Scientist: The target is a DUF2958 domain-containing protein from Coriobacteriia: MPSGPMDEGSEEMQKLVTKAIEGKAPALYETDIEGRDPFEAVAVAHYFSVFNGWDWYMTEYDPASRMAYGFVNGLEGEFGYFSIAEFEQANKAAGFELIERDAYWRPRRLSDIDRIG

The starting nanobody, numbered sequentially along its chain, is: QVQLQESGGGLVQAGDSLRLSCAASGRTDNIQLMGWFRQAPGKEREFVAGIIWSDGTTHYADFVKGRFTISRDNVKNTVYLQMNSLKPEDTAVYYCAALEISTGGRRVHLRFYWGQGTQVTVSS

Co-folded model of the target and the binder:
Amino acid sequence: MPSGPMDEGSEEMQKLVTKAIEGKAPALYETDIEGRDPFEAVAVAHYFSVFNGWDWYMTEYDPASRMAYGFVNGLEGEFGYFSIAEFEQANKAAGFELIERDAYWRPRRLSDIDRIG
Amino acid sequence: QVQLQESGGGLVQAGDSLRLSCAASGRTDNIQLMGWFRQAPGKEREFVAGIIWSDGTTHYADFVKGRFTISRDNVKNTVYLQMNSLKPEDTAVYYCAALEISTGGRRVHLRFYWGQGTQVTVSS
Repeated sequence: MPSGPMDEGSEEMQKLVTKAIEGKAPALYETDIEGRDPFEAVAVAHYFSVFNGWDWYMTEYDPASRMAYGFVNGLEGEFGYFSIAEFEQANKAAGFELIERDAYWRPRRLSDIDRIG
Repeated sequence: QVQLQESGGGLVQAGDSLRLSCAASGRTDNIQLMGWFRQAPGKEREFVAGIIWSDGTTHYADFVKGRFTISRDNVKNTVYLQMNSLKPEDTAVYYCAALEISTGGRRVHLRFYWGQGTQVTVSS
């Protein structure tokens, strides 16, 4: 069985925001376009947790504050802000990637995501 | 703050059953999920079972294979893990976890709480 990235047994965690994501993500408020359906915004990253089955779709990101904006598909689907720093803190406290970045995610509009129902 | 207290661990023989309990106290209004993780010596902590507080929906790790059942008591803010057909590989410290999710000003805030753990040892 091939080893995964976590076989190294180190404190290294999957990066939740890569340089590619930083380069693609609009700044906070940049997807707030008057007259446009907010579901036309592009999700540049997708995060999920096996613990609760939640999904977070990032449409905006600020590297300085490490705050993201996007669609949160949890108990109810809603737009909101979420902190990448809080995700990192949760993973560190857990000792594993409780919240994962979807490594196979390809950017696409929120309206094109089947799970957002 | 939320405090979690586990109980029910112990030393048993392969094939035996144990029931773990975890009581949550403190500010529990925003607890959305409670569940169990385990950590064997030299291994990473791994998910075992979880229960969504609002509707009772359960999730299990694949290795459980129907041997464990998570349940809850909403009045006591307590979750249980019924562990049947225990195997030596189930030996681990079992940790209760709670996930607090709160929203305000359109911000989703996450916080996890952990118990101290309870030892389960299964001898062959």

Colleague: Every structure and binding effect we discuss is computed, not measured.

Scientist: What happens with lysine in place of Leu99 and aspartate in place of Leu110, both in the binder's CDR3?

Colleague: The predicted effect is negative, so the starting design remains the parent. The candidate has no reliable binding position. Leu99 only grazes the target, but Leu110 rests against target Trp56 and Phe87. A charge may be unwelcome among those rings, though either substitution could be responsible.

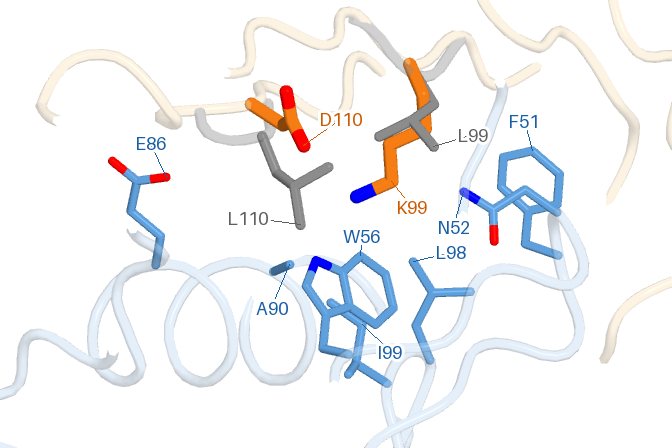
Binder Asp110 and Lys99 overlaid on the parent's pose near target Trp56, Glu86 and Leu98, with old side chains gray, new ones orange and target residues blue. Only one of the repeated predictions is pictured each time, with dashes for its possible hydrogen bonds; the text goes by what most predictions agree on, which may be fewer bonds.

Scientist: And phenylalanine in place of His59, in CDR2?

Colleague: The predicted effect is strongly positive, and this becomes the parent. Histidine hardly reaches target Phe51, whereas phenylalanine packs against it, probably a better match between nonpolar rings. The binder also shifts: its Ile52 meets target Phe51 and its Leu110 meets target Ile99, while its Phe47 leaves Phe51.

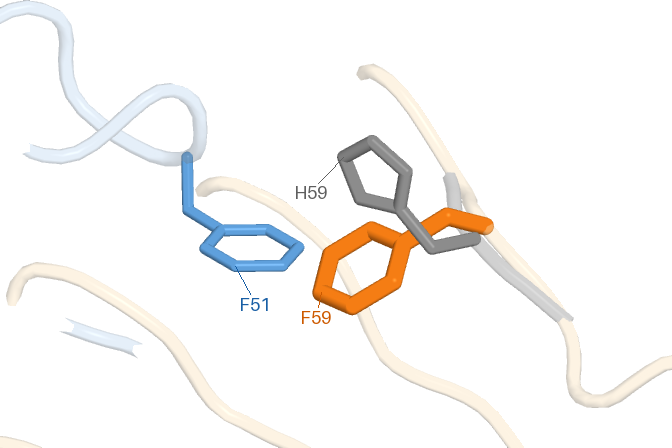
Phenylalanine in place of binder His59 beside target Phe51, with the old binder overlaid on the new pose.

Scientist: What about phenylalanine in place of Arg106, in CDR3?

Colleague: That has a negative predicted effect. The backbone hydrogen bond to target Tyr81 survives, but arginine's hydrogen bond to target Tyr69 goes, and a phenyl ring cannot replace it. The parent stays.

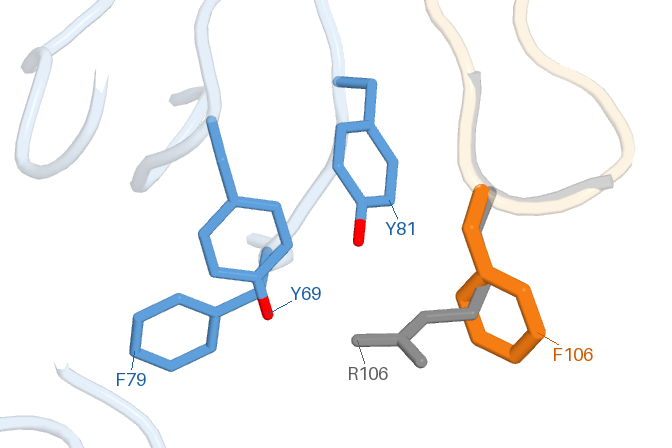
Phenylalanine in place of binder Arg106, near target Tyr69 and Tyr81.

Scientist: Suppose we put glutamate in place of Gln32, in CDR1, and histidine in place of Val108, in CDR3?

Colleague: The predicted effect is strongly negative. Position 32 only skims the target either way. His108 keeps valine's contacts with target Val72 and Tyr81 and adds a hydrogen bond to target Glu78, while binder Arg107 stops leaning on Tyr81. These contacts don't explain so large a drop, and neither substitution is isolated.

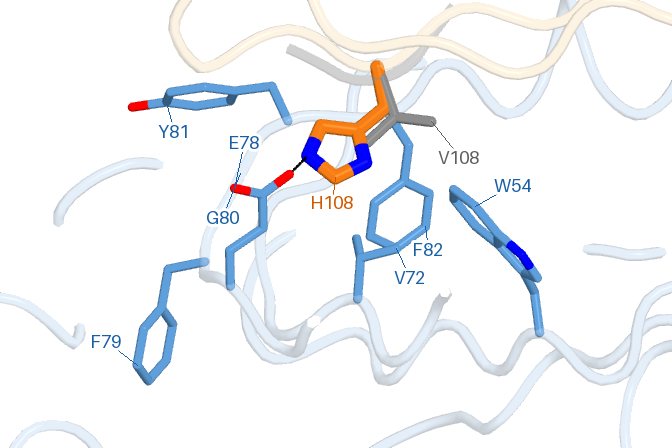
Histidine in place of binder Val108, near target Val72, Glu78 and Tyr81.

Scientist: How does leucine in place of Arg107 fare?

Colleague: Its predicted effect is also strongly negative. Leucine still lies against target Met67 and Tyr81, but the salt bridge to target Glu86 disappears and the binder shifts. Nonpolar contact apparently cannot make up for the charge pairing.

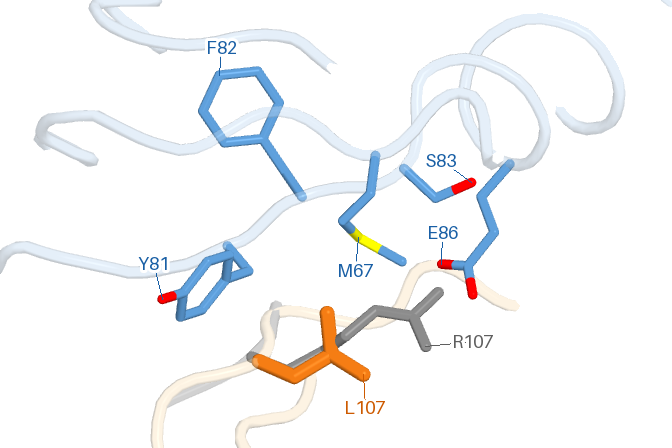
Leucine in place of binder Arg107, near target Met67, Tyr81 and Glu86.

Scientist: And leucine in place of Phe112, further along CDR3?

Colleague: The prediction is a large negative effect. Phenylalanine covers target Ala90, Ala93, Ala94 and Leu98, whereas leucine keeps only Ala93. Small helical alanines leave a shallow surface that a broad ring probably covers better.

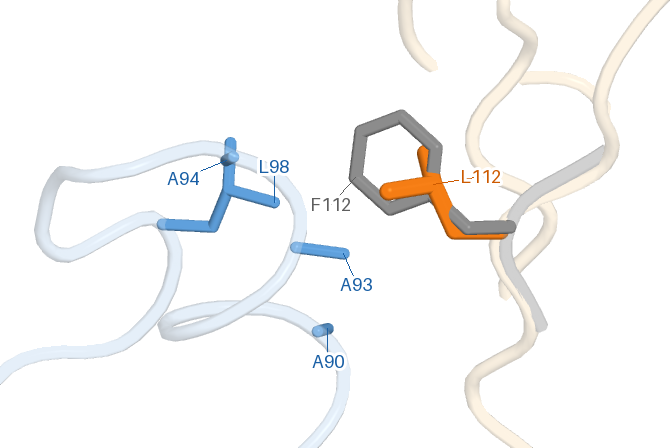
Leucine in place of binder Phe112, near target Ala90, Ala93, Ala94 and Leu98.

Scientist: What do leucine in place of Phe59 and threonine in place of Arg106 do together?

Colleague: Their predicted effect is strongly negative. Leu59 loses the packing against target Phe51, and Thr106 keeps the backbone bond to target Tyr81 but lacks the hydrogen bond to target Tyr69. Both losses could contribute.

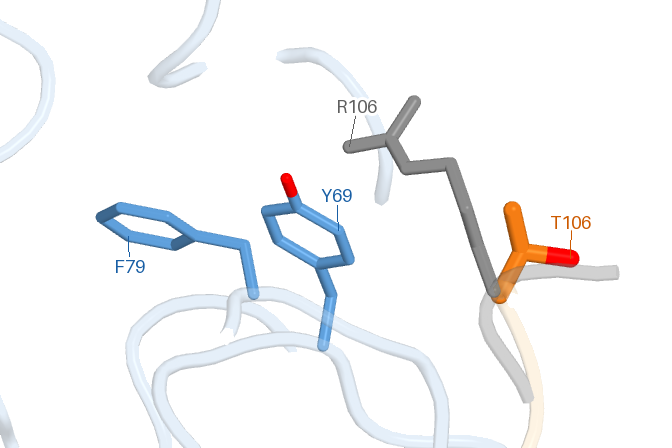
Threonine in place of binder Arg106, near target Tyr69 and Phe79.

Scientist: What about serine in place of Thr103, in CDR3?

Colleague: The predicted effect is positive, making this the parent. Threonine merely brushes target Glu78, while serine hydrogen-bonds to it, perhaps because its hydroxyl orients more freely without the methyl group. Binder His109 also gains a hydrogen bond to target Glu86.

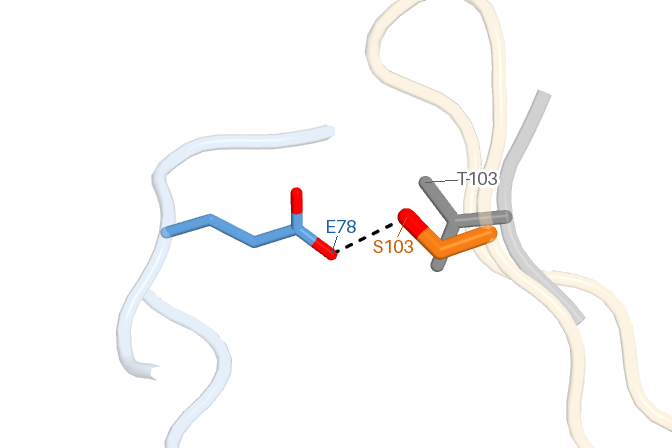
Serine in place of binder Thr103, beside target Glu78.

Scientist: On this parent, what does phenylalanine in place of Arg106 do?

Colleague: Here the predicted effect is strongly negative. The hydrogen bond to target Tyr69 is lost again, along with binder His109's bond to target Glu86. Backbone pairing with target Tyr81 persists, which suggests the arginine side chain matters in its own right.

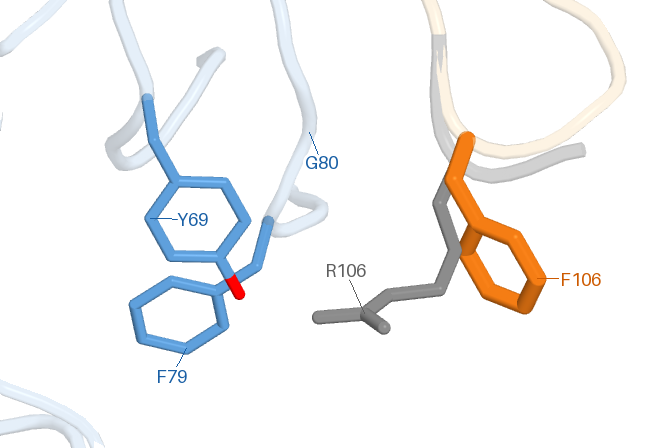
Phenylalanine in place of binder Arg106, near target Tyr69, Phe79 and Gly80.

Scientist: And going back to histidine in place of Phe59?

Colleague: The reversal has a large negative predicted effect. Phenylalanine sits against target Pro2 and Phe51, while histidine only grazes target Val50 and Phe51. That supports the need for a nonpolar ring here.

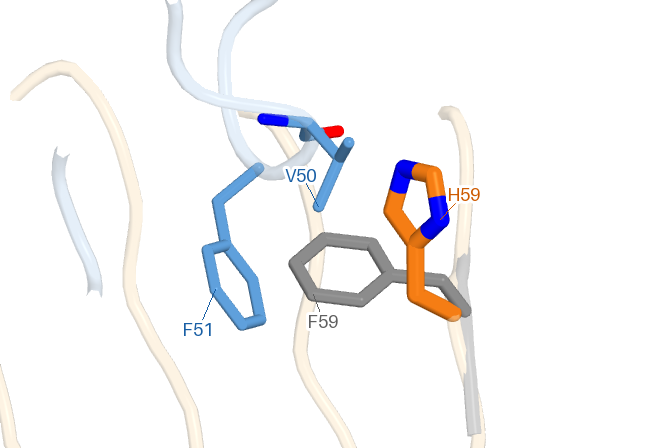
Histidine in place of binder Phe59 near target Val50 and Phe51, with the old binder overlaid on the new pose.

Scientist: How about lysine in place of Leu110 with tyrosine in place of Phe112?

Colleague: The predicted effect is strongly negative, and the candidate cannot be placed reliably. In the parent, Leu110 touches target Phe87 and Ile99, and Phe112 touches target Ala93 and Leu98. Adding a charge and a hydroxyl to that greasy patch is plausibly costly, but their shares are unknown.

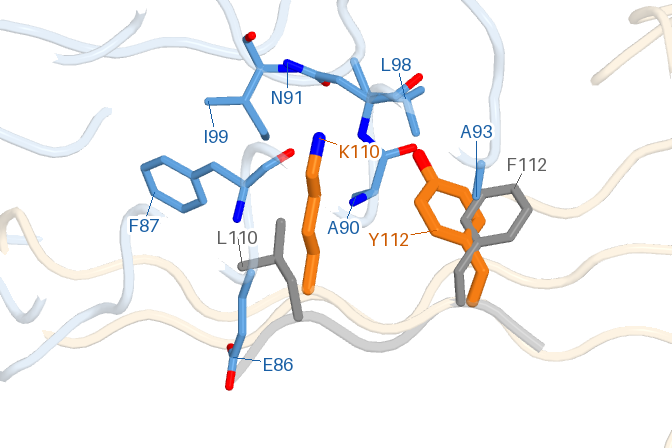
Binder Lys110 and Tyr112 overlaid on the parent's pose, near target Phe87, Ala93, Leu98 and Ile99.

Scientist: What does leucine in place of Ile101, in CDR3, do?

Colleague: It has a negative predicted effect. Isoleucine reaches target Trp54 and Trp56, but leucine only Trp54. The side chains are the same size, so the position of the branch probably matters.

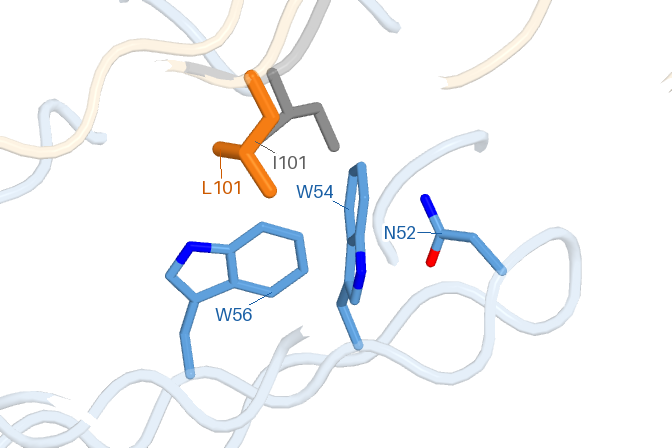
Leucine in place of binder Ile101, near target Trp54 and Trp56.

Scientist: And valine in place of Ile52, in CDR2, with phenylalanine in place of Val108?

Colleague: Together their predicted effect is positive, and both enter the parent. Val52 keeps isoleucine's contact with target Phe51. Phe108 retains target Val72 and the backbone bond to Tyr81, and spreads onto target Trp54, Glu78 and Gly80, although binder Ser103 loses its bond to Glu78. The wider coverage may explain the gain, but neither substitution is tested alone.

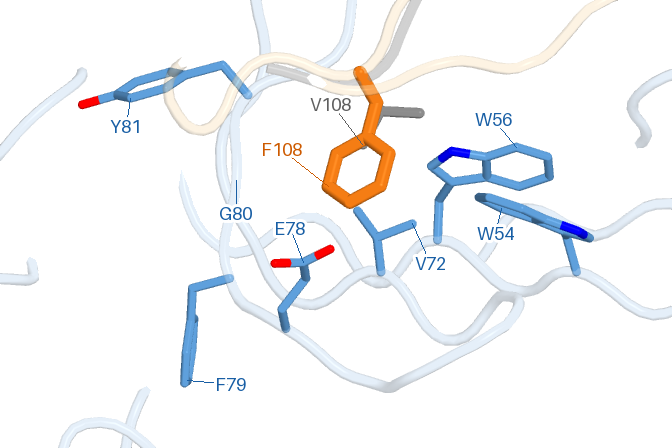
Phenylalanine in place of binder Val108, near target Trp54, Val72, Glu78 and Gly80.

Scientist: What about isoleucine in place of Thr57, in CDR2?

Colleague: The predicted effect is neutral. Neither side chain makes lasting contact with the target, and the parent is unchanged.

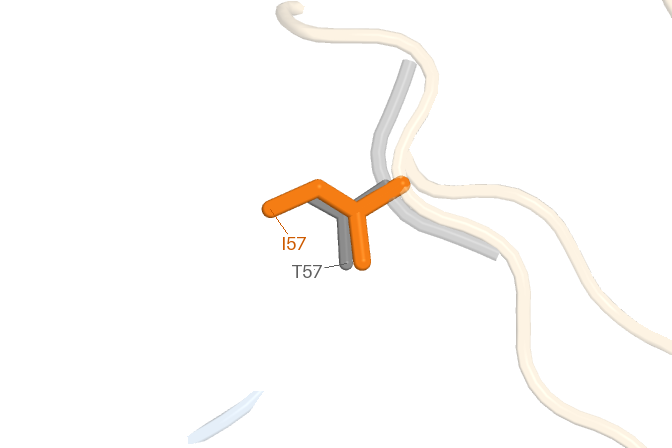
Isoleucine in place of binder Thr57, with no target residue close enough to draw.

Scientist: And isoleucine in place of Thr57 combined with lysine in place of Ser103?

Colleague: That pair has a positive predicted effect and is carried forward. Ile57 still makes no stable contact and is neutral alone, so the credit probably belongs to Lys103. Where serine only skims target Glu78 in the parent, the longer, positively charged lysine lies along it and forms a salt bridge.

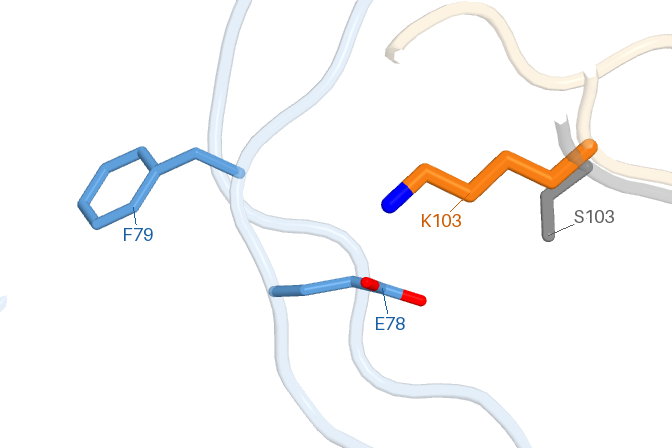
Lysine in place of binder Ser103, near target Glu78 and Phe79.

Scientist: What comes of lysine in place of Phe59 and threonine in place of Arg107?

Colleague: The predicted effect is negative. Lys59 only brushes target Phe51, and Thr107 touches target Tyr81 but gives up Met67 and the salt bridge to Glu86. The binder shifts and gains hydrogen bonds elsewhere, apparently too little to compensate.

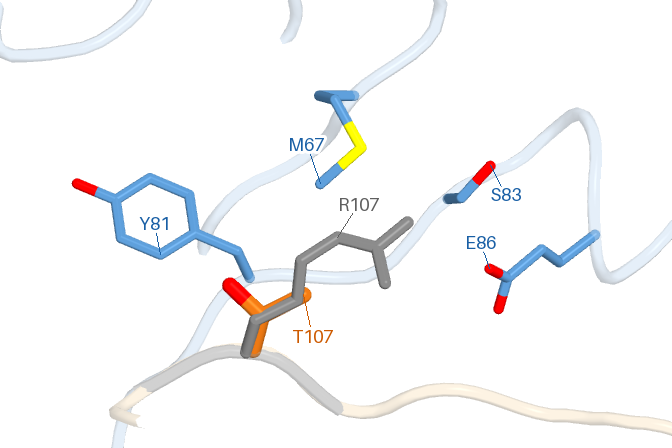
Threonine in place of binder Arg107, near target Met67, Tyr81 and Glu86.

Scientist: How about glutamine in place of Lys103 and asparagine in place of Leu110?

Colleague: A strongly negative effect is predicted. Gln103 trades the salt bridge to target Glu78 for a hydrogen bond. Asn110 keeps the backbone bond to target Glu86 and contact with Phe87, but loses target Ile99. Weaker charge pairing and poorer nonpolar contact could both be involved.

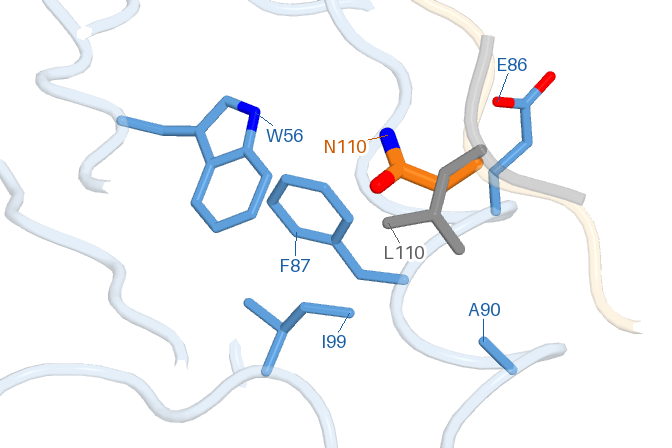
Asparagine in place of binder Leu110, near target Glu86, Phe87 and Ile99.

Scientist: And serine in place of Leu99 with proline in place of Arg111, both in CDR3?

Colleague: The predicted effect is strongly negative, with no dependable binding position. Leu99 is only lightly engaged in the parent, but Arg111 forms a salt bridge with target Glu86. Proline removes that charge and may distort the loop, though serine could contribute too.

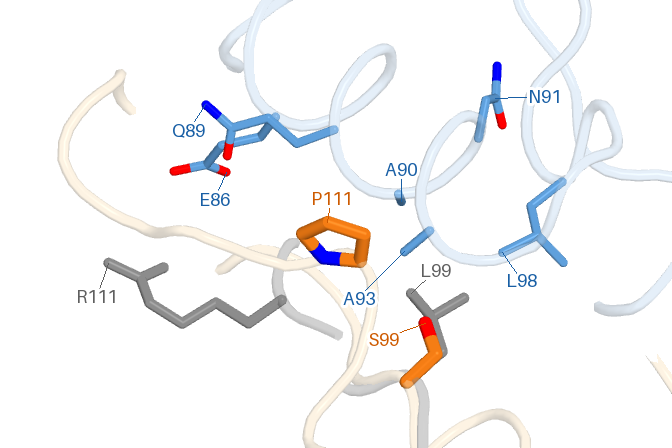
Binder Ser99 and Pro111 overlaid on the parent's pose, near target Glu86, Ala90 and Leu98.

Scientist: Which design is best overall?

Colleague: The parent carrying Val52, Ile57, Phe59, Lys103 and Phe108. Its modelled interface is confident, and its predicted binding is far better than the starting design's: QVQLQESGGGLVQAGDSLRLSCAASGRTDNIQLMGWFRQAPGKEREFVAGIVWSDGITFYADFVKGRFTISRDNVKNTVYLQMNSLKPEDTAVYYCAALEISKGGRRFHLRFYWGQGTQVTVSS

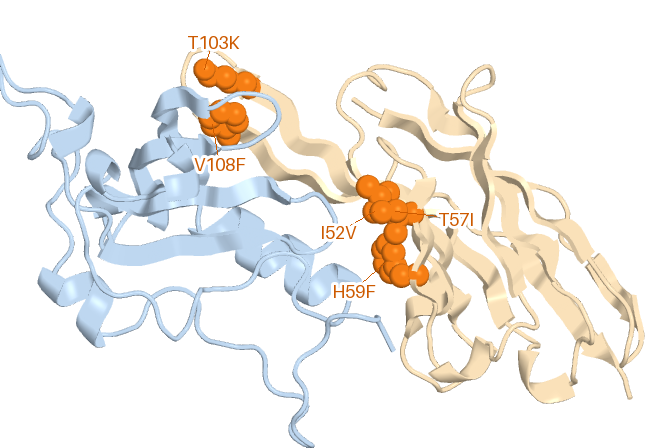
The whole final complex, with the target pale blue, the binder pale orange and side chains that differ from the start as orange spheres.

Scientist: So what does this target want from a binder?

Colleague: The predictions favor a CDR3 that pairs its backbone with target Tyr81 through positions 106 and 108, with positive charges nearby: Lys103 for target Glu78, Arg107 and probably Arg111 for target Glu86, and Arg106 hydrogen-bonding to target Tyr69.

They also favor well-fitted nonpolar side chains: binder Phe59 against target Phe51, Ile101 against the target's tryptophans, Leu110 against target Phe87 and Ile99, and Phe112 over the helical alanines and Leu98. Phe108 looks useful, though it is never isolated, and position 57 seems to matter little.

They argue against removing those arginines, replacing the rings at 59 or 112, or changing the branching at 101. Polar or charged residues at 110 and proline at 111 also look best avoided, although that evidence comes only from paired substitutions.